# Substitutions in an antibody Fv against a Cupriavidus PAAR protein

The binder covers a surface of loops on a PAAR domain-containing protein from Cupriavidus, where hydrophobic side chains sit beside basic residues and exposed backbone. All structures and binding changes here come from a computational model assessing predicted interfaces, and none is measured.

Target: MKSPIRLGDALEYGGQVTSASPTMKFMSRPLARKGDSALCARHGSTTIAEGNGAFPDQDGRPVAMHHHRCACGCRLISSLQNVHIA

Starting Fv: VH: EVQLVESGGGLVQPGGSLRLSCAASGFTFSIFDIHWVRQAPGKGLEWVASIDNPRGSTYYADSVKGRFTISADTSKNTAYLQMNSLRAEDTAVYYCARDAEDEGDPSGYWGQGTLVTVSS VL: DIQMTQSPSSLSASVGDRVTITCRASQSVFIGLAWYQQKPGKAPKLLIYSASNLQSGVPSRFSGSRSGTDFTLTISSLQPEDFATYYCQQDLSLPWTFGQGTKVEIK

In silico complex, binder last:
């Protein structure tokens, strides 16, 4: 399983995720989902276009994972790549 | 050292009110979520309420929604649980707990608890 | 809400036995799973966080593992001080949810 994306995580060419789940957090930062907003340094305002369908939040929205794309085509970069995942 | 100390428990009549305090030390209070979890005598653990300190959002279990209010005073490093319209089923030891952070600090820092007894 | 189904509800074992307790989440919780030990009259004590990480000061006979939504706490060689009730908790999503507990008794 790739690492989930959290609020404030980067896009591959700059920018950050700007909205996330109200109820899901890992290590004090909310998890981002398909449909959440982001600001891309190249493309401006965009939305997360992909998510892991096996990993929904309370609304059934899939959690976004490392290298999932925004609508603008840019990839998301997880801040959790250094965390031990069993 | 991370510490959480609960206080304010006691005996109260049904319909009464109590305010619990969770005094925190050893960490930056304003950036961590604080949670209240309770345990009825001889029973398991039940989440009650949470406050997202960085964002100010509050969350409640359905069993307490409308009766309990979680709050925090970051200048005093203290979280509170205001409990109104208390019922017998609210009788429990109440613990406060803190979230983990990115450095792998666990979400398992709990206080020692404070007993609330709701009885005639 | 994410249900945590913990088994067994109780077990009896001898000192030195290998003890395994399992917890299943009703949906993915990533690695947001903790294991707690609780003795009568005491607060829960964290043993394992993020599914498999041993808390500081906890003996190395305790370990945790994950396979998908199935989580396991293992005590490799049960000691007399390990008589307690053990709880799993998912801490990924509000509402936080706990397994019903496993009481470990020595024969």
């Amino acid at each position: 399983m790739k690492s989930p994306i959290r609020l404030g995580d980067a896009l591959e060419y700059g920018g950050q995720v700007t909205s996330a789940s109200p109820t899901m957090k890992f290590m004090s930062r909310p998890l981002a989902r398909k449909g959440d907003s982001a600001l891309c340094a190249r493309h401006g305002s965009t939305t997360i276009a992909e998510g892991n369908g096996a990993f929904p939040d309370q609304d059934g929205r899939p959690v976004a994972m490392h290298h999932h794309r925004c609508a603008c085509g840019c990839r998301l970069i997880s801040s959790l790549q250094n965390v031990h995942i069993a | 050292e991370v510490q959480l100390v609960e206080s304010g428990g006691g005996l109260v009549q049904p319909g009464g009110s109590l305010r619990l305090s969770c005094a925190a030390s050893g960490f930056t209070f304003s950036i961590f979520d604080i949670h209240w979890v309770r345990q009825a005598p001889g029973k398991g653990l039940e989440w009650v309420a949470s406050i997202d300190n960085p964002r100010g959002s509050t969350y409640y279990a359905d069993s307490v929604k409308g009766r309990f209010t979680i709050s925090a005073d970051t200048s005093k490093n203290t979280a509170y649980l205001q409990m109104n319209s208390l019922r017998a089923e609210d009788t429990a030891v109440y613990y406060c707990a803190r979230d983990a952070e990115d450095e792998g600090d666990p979400s398992g820092y709990w206080g020692q608890g404070t007993l609330v007894t709701v009885s005639s | 809400d994410i249900q945590m189904t913990q088994s067994p509800s109780s077990l009896s074992a001898s000192v030195g036995d290998r003890v395994t307790i399992t917890c299943r989440a009703s949906q993915s919780v990533f690695i947001g799973l903790a294991w707690y030990q609780q003795k009568p009259g005491k607060a829960p004590k964290l043993l394992i966080y993020s599914a498999s990480n041993l808390q500081s000061g906890v003996p190395s006979r305790f370990s945790g593992s994950r396979s998908g939504t199935d989580f396991t706490l293992t005590i490799s060689s049960l000691q007399p001080e390990d008589f307690a009730t053990y709880y799993c908790q998912q801490d990924l999503s509000l509402p936080w949810t706990f397994g019903q507990g496993t009481k470990v008794e020595i024969k």

H: and L: mark the binder's heavy and light chains, and unprefixed residues belong to the target. Numbering is sequential along each chain. Each variant is built on and compared with the working design, the best so far.

## H:D52Y

H:Asp52 in CDR-H2 forms a salt bridge with Lys25. The predicted consequence of H:D52Y is greatly weakened binding. No reliable pose emerges, probably because tyrosine cannot supply the lysine's countercharge.

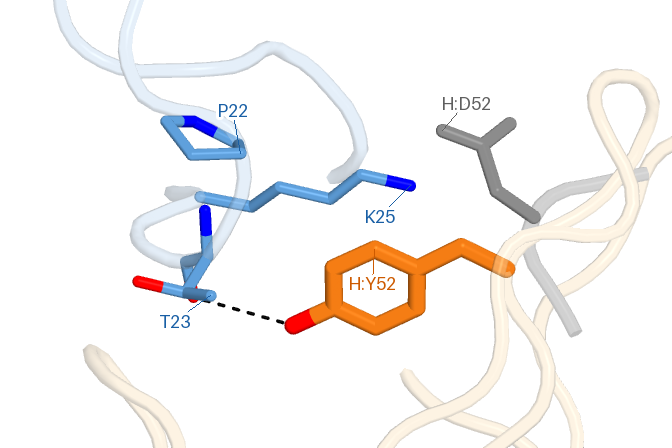
H:D52Y near Pro22, Thr23 and Lys25, with the old side chain gray, the new one orange and target residues blue. Each close-up shows one of several predicted models, with close polar atoms joined by dashes; the text goes by what most predictions agree on, which may be fewer bonds.

## L:Q27F/L:L92Y

L:Gln27 in CDR-L1 hydrogen-bonds to the Pro56 backbone. L:Leu92 in CDR-L3 lies against Met24, Phe26, Leu31 and Phe55 and pairs backbones with Lys25. The change badly hurts predicted binding, and the pose becomes uncertain. Phenylalanine cannot make glutamine's bond, and tyrosine may crowd the hydrophobic patch.

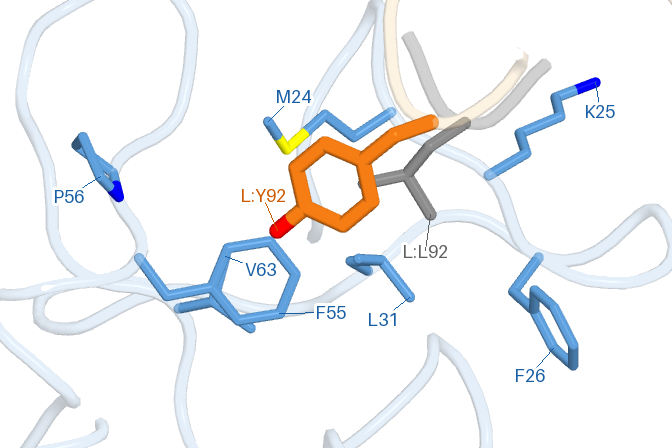
L:L92Y laid onto the earlier pose, near Met24, Phe26, Leu31 and Phe55.

## L:D91Q/L:S93T

In CDR-L3, L:Asp91 grazes Lys25 and L:Ser93 rests on Met24. Modelling places this variant below the working design. L:Thr93 adds a hydrogen bond to the Thr23 backbone, but L:Gln27 loses its bond to Pro56 and L:Leu92 leaves Phe26. Those losses, or the removal of an acid near Lys25, may outweigh the gain.

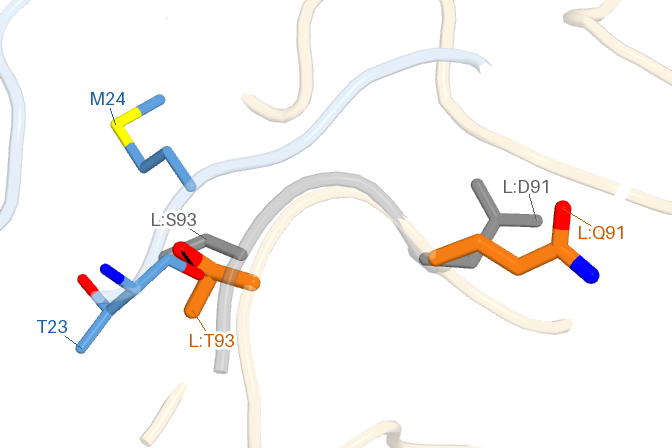
L:D91Q/L:S93T beside Thr23 and Met24.

## L:F30I/L:L92Q

L:Phe30 in CDR-L1 nestles among Met1, Pro4, Phe26, Phe55 and Ile85, sharing the phenylalanines with L:Leu92. Here the takeaway is that predicted binding deteriorates sharply. The model finds no convincing pose. A smaller side chain at L:30 and a polar one at L:92 could each undermine the hydrophobic packing.

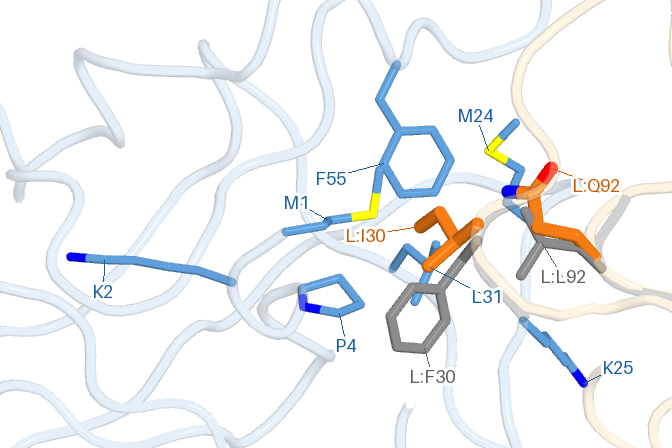
L:F30I/L:L92Q laid onto the earlier pose, near Met1, Pro4, Leu31 and Phe55.

## H:D99M

H:Asp99 in CDR-H3 only brushes Lys25 and Ser28. H:D99M likely disfavors complex formation, and strongly. No dependable pose remains, which such faint contacts do not explain. The aspartate may support the loop's shape or add useful negative charge near Lys25.

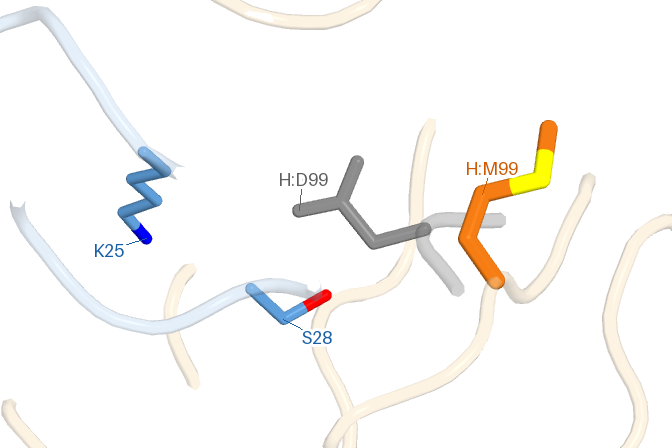
H:D99M near Lys25 and Ser28.

## H:D99W/L:S52Y

The same aspartate changes along with L:Ser52 in CDR-L2, which hydrogen-bonds to His84. For this pair, predicted binding suffers. L:Tyr52 lies against His84 and Ala86 and bonds to the latter's backbone, but H:Trp99 makes no lasting contact and H:Asp102 loses its salt bridge with Arg6. Since a pose survives with tryptophan, the feature shared by the H:99 variants is lost charge more plausibly than crowding.

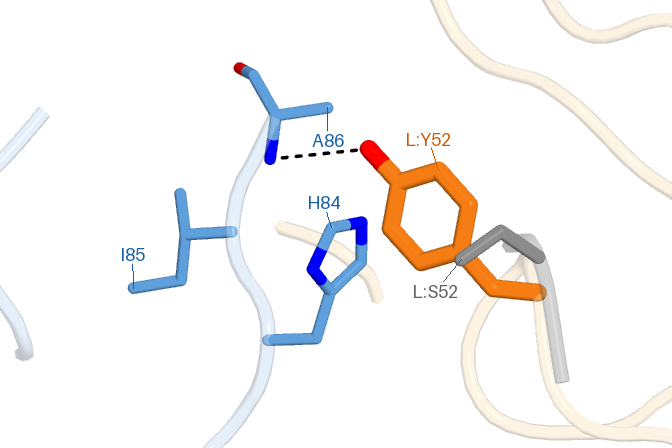
L:S52Y beside His84, Ile85 and Ala86.

## H:R55Y

H:Arg55 in CDR-H2 leans on Pro30, close to the like charge of Lys25. The computed consequence is much weaker binding, with no trustworthy pose. Removing the repulsion is apparently not enough; arginine's reach and hydrogen-bond donors may matter more.

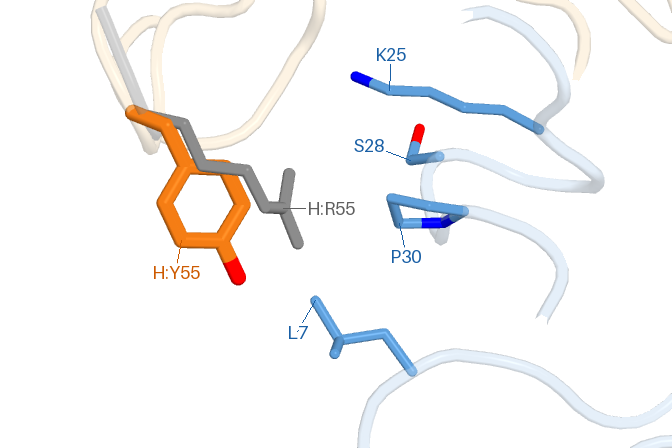
H:R55Y laid onto the earlier pose, near Lys25, Ser28 and Pro30.

## L:L92I

L:Leu92, which touches Met24, Phe26, Leu31 and Phe55, now changes alone. The substitution helps predicted binding and enters the working design. Isoleucine gives up Met24 but keeps the other packing and the backbone bond to Lys25, while L:Ser28 gains a backbone pairing with Ala54. Its β-branch may steady an extended backbone while remaining hydrophobic enough for the patch.

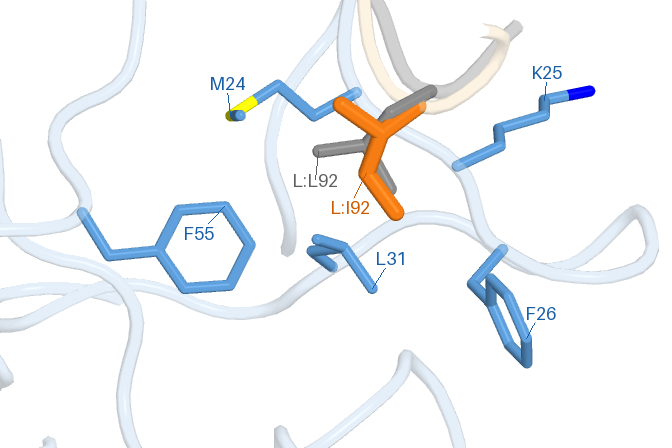
L:L92I among Met24, Lys25, Phe26, Leu31 and Phe55.

## H:D52L/L:S93L

Leucines replace H:Asp52, partner of Lys25, and L:Ser93, neighbor of Met24. The model ranks the variant below the working design. L:Leu93 extends its packing to Thr23 and Asp57, but H:Leu52 merely skims Pro22, and H:Arg55 leaves Pro30. As with tyrosine at H:52, the missing salt bridge is a plausible cause.

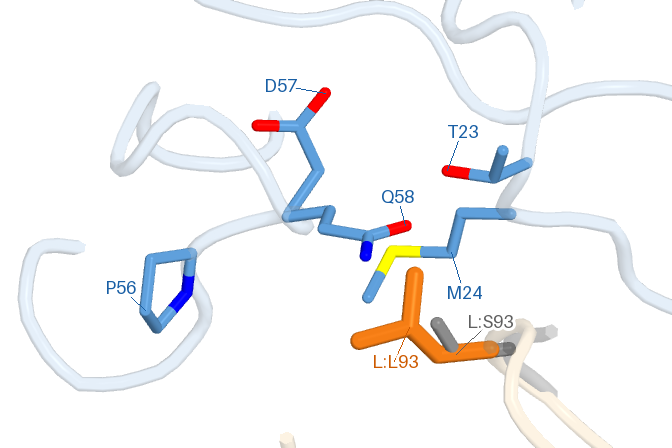
L:S93L near Thr23, Met24 and Asp57.

## L:I92T/L:L94I

L:Ile92 sits on the hydrophobic patch, while the L:Leu94 backbone bonds to Thr23 and Gln58. The takeaway is a steep decline in predicted binding. The pose shifts: L:Thr92 keeps its backbone bond but loses the packing, and L:Ile94 hardly reaches Thr23. Threonine is also β-branched, so branching without enough hydrophobic surface seems insufficient, though L:L94I may share the blame.

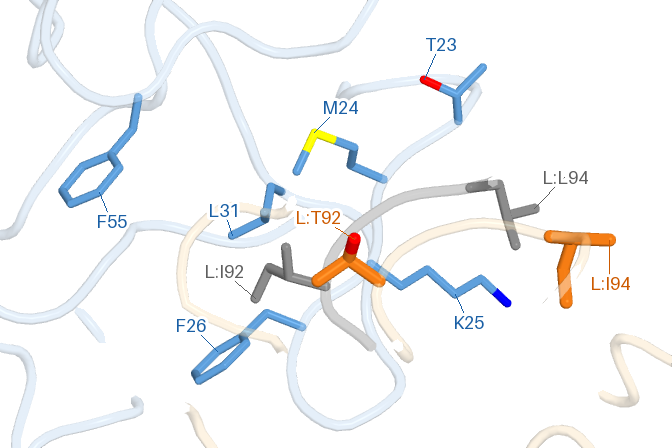
L:I92T/L:L94I near Thr23, Lys25, Phe26, Leu31 and Phe55.

## H:R55Q/H:D102K

In the working design, H:Arg55 touches Pro30 and bonds to the Ser21 and Pro22 backbone. H:Asp102 in CDR-H3 pairs with Arg6 and rests on Met27. These substitutions likely impose a large penalty on complex formation, and no pose is well supported. Glutamine shortens the reach at H:55, while lysine brings positive charge toward Arg6 and Arg29; either could be responsible.

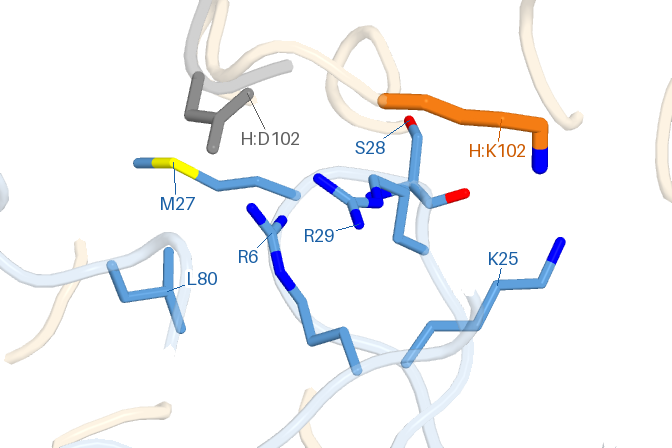
H:D102K laid onto the earlier pose, near Arg6, Met27 and Arg29.

## L:F30I/L:G32V

L:Phe30 fills its hydrophobic site, now also touching Ser3, and L:Gly32 in CDR-L1 lightly meets Phe26. Predicted binding suffers severely, leaving the pose unresolved. Both variants containing L:F30I behave this way, suggesting that the ring matters, although neither isolates it and valine may not fit in glycine's place.

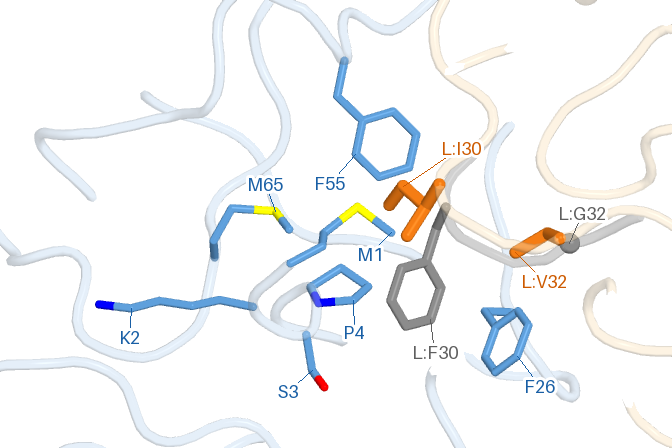
L:F30I/L:G32V laid onto the earlier pose, near Met1, Pro4, Phe26 and Phe55.

## H:E101D/H:D102E

In CDR-H3, H:Glu101 grazes Met27 and Ser28, and H:Asp102 bridges to Arg6. The modelled consequence is strengthened binding, and both substitutions are carried forward. H:Asp101 remains peripheral, while H:Glu102 switches to packing and a salt bridge with Arg29. Exchanging the acids' lengths may fit this basic edge better without altering net charge.

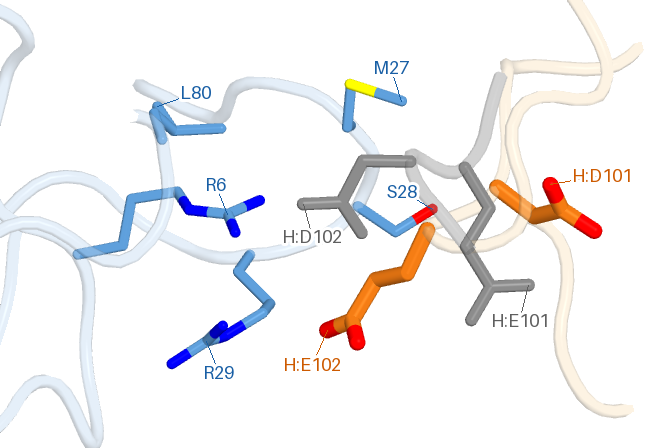
H:E101D/H:D102E near Arg6, Met27, Ser28 and Arg29.

## L:L94Y

L:Leu94 in CDR-L3 pairs backbones with Thr23. The change greatly hurts predicted binding. Tyrosine keeps that bond and lies against Lys25, but H:Tyr59 loses its bond to the Pro22 backbone and L:Gln27 lets go of Pro56. The ring may disturb the seating of both chains, despite new contacts elsewhere.

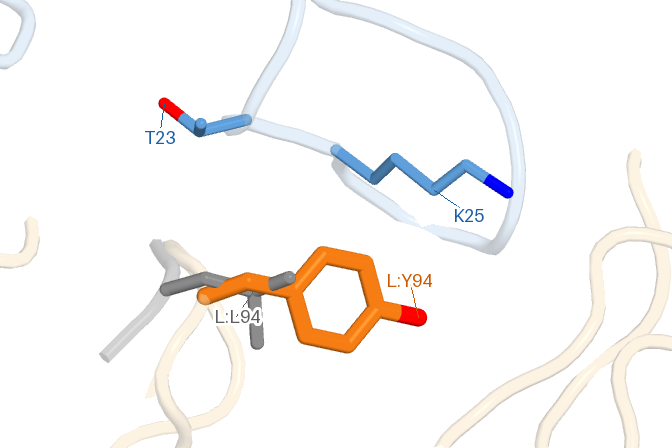
L:L94Y beside Thr23 and Lys25.

## H:D101R/H:G104F

H:Asp101 and H:Gly104 in CDR-H3 both lightly touch Met27, the former also Ser28. The computed result falls below the working design. H:Arg101 packs against Ser28, H:Phe104 finds no stable partner, and H:Glu102 loses Arg29. Added positive charge or the loss of a flexible glycine may reposition the loop.

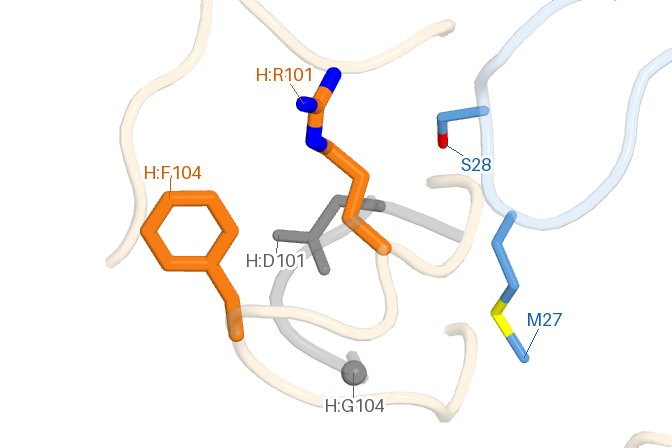
H:D101R/H:G104F near Met27 and Ser28.

## H:I31D/L:P95L

H:Ile31 in CDR-H1 has no persistent target contact, and L:Pro95 in CDR-L3 just reaches Gln58. The takeaway is that predicted binding improves, so both join the working design. H:Asp31 stays clear of the target, and L:Leu95 only brushes Thr23 and Gln58. H:Arg55 regains its bonds to the Ser21 and Pro22 backbone and packs on Pro22, while H:Glu102 loses the Arg29 salt bridge. The benefit appears indirect, perhaps through overall charge or a relaxed loop, and cannot be assigned to either substitution.

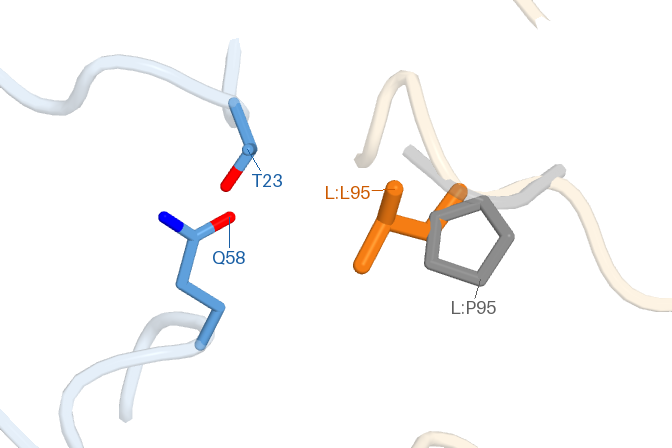
L:P95L near Thr23 and Gln58.

## L:Q27L/L:S93N

L:Gln27 packs against Pro56 and bonds to its backbone, while L:Ser93 touches Met24. The pair likely disfavors complex formation. L:Leu27 keeps only the packing, L:Asn93 adds a hydrogen bond to Thr23, and framework L:Arg66 leaves Met1. The new bond may not repay the one lost at Pro56.

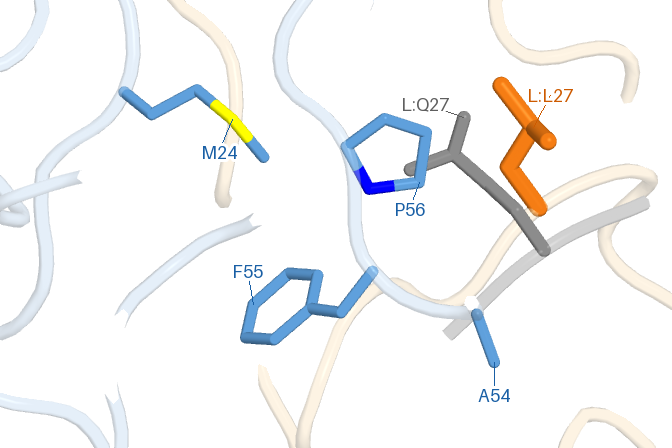
L:Q27L near Ala54, Phe55 and Pro56.

## The resulting design

The best design carries H:I31D/H:E101D/H:D102E/L:L92I/L:P95L. Its predicted binding is far better than that of the starting Fv, and its interface is modelled with confidence.

Final Fv: VH: EVQLVESGGGLVQPGGSLRLSCAASGFTFSDFDIHWVRQAPGKGLEWVASIDNPRGSTYYADSVKGRFTISADTSKNTAYLQMNSLRAEDTAVYYCARDADEEGDPSGYWGQGTLVTVSS VL: DIQMTQSPSSLSASVGDRVTITCRASQSVFIGLAWYQQKPGKAPKLLIYSASNLQSGVPSRFSGSRSGTDFTLTISSLQPEDFATYYCQQDISLLWTFGQGTKVEIK

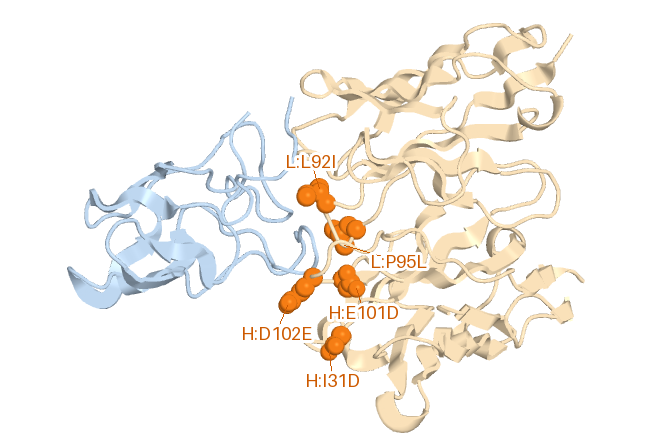
The final complex, with the target pale blue, the binder pale orange and the changed side chains as orange spheres.

## What this target wants from a binder

The predictions favor hydrophobic side chains of the right shape around Phe26 and Phe55: phenylalanine at L:30, reaching Met1, Pro4 and Ile85, and isoleucine at L:92, reaching Leu31. Beside this patch, the L:92 and L:94 backbones pair with Lys25 and Thr23. Leucine at L:94 fares much better than tyrosine.

They also favor acids around Lys25. H:Asp33 and H:Asp52 form salt bridges with it, and H:Asp99 is worth keeping despite its faint contact. Acids suit H:101 and H:102 too, although in the final model these residues bond to Ser28 through their backbones, so no particular arginine salt bridge appears essential.

Exposed target backbone is best met by hydrogen-bond donors: H:Arg55 and H:Tyr59 around Ser21 and Pro22, and L:Gln27 at Pro56.

The predictions discourage removing the acids near Lys25, adding positive charge to CDR-H3, replacing H:Arg55, and putting polar or bulky residues at L:92, though several of these lessons rest on paired substitutions. An extra local contact is a poor bargain when established ones are lost elsewhere.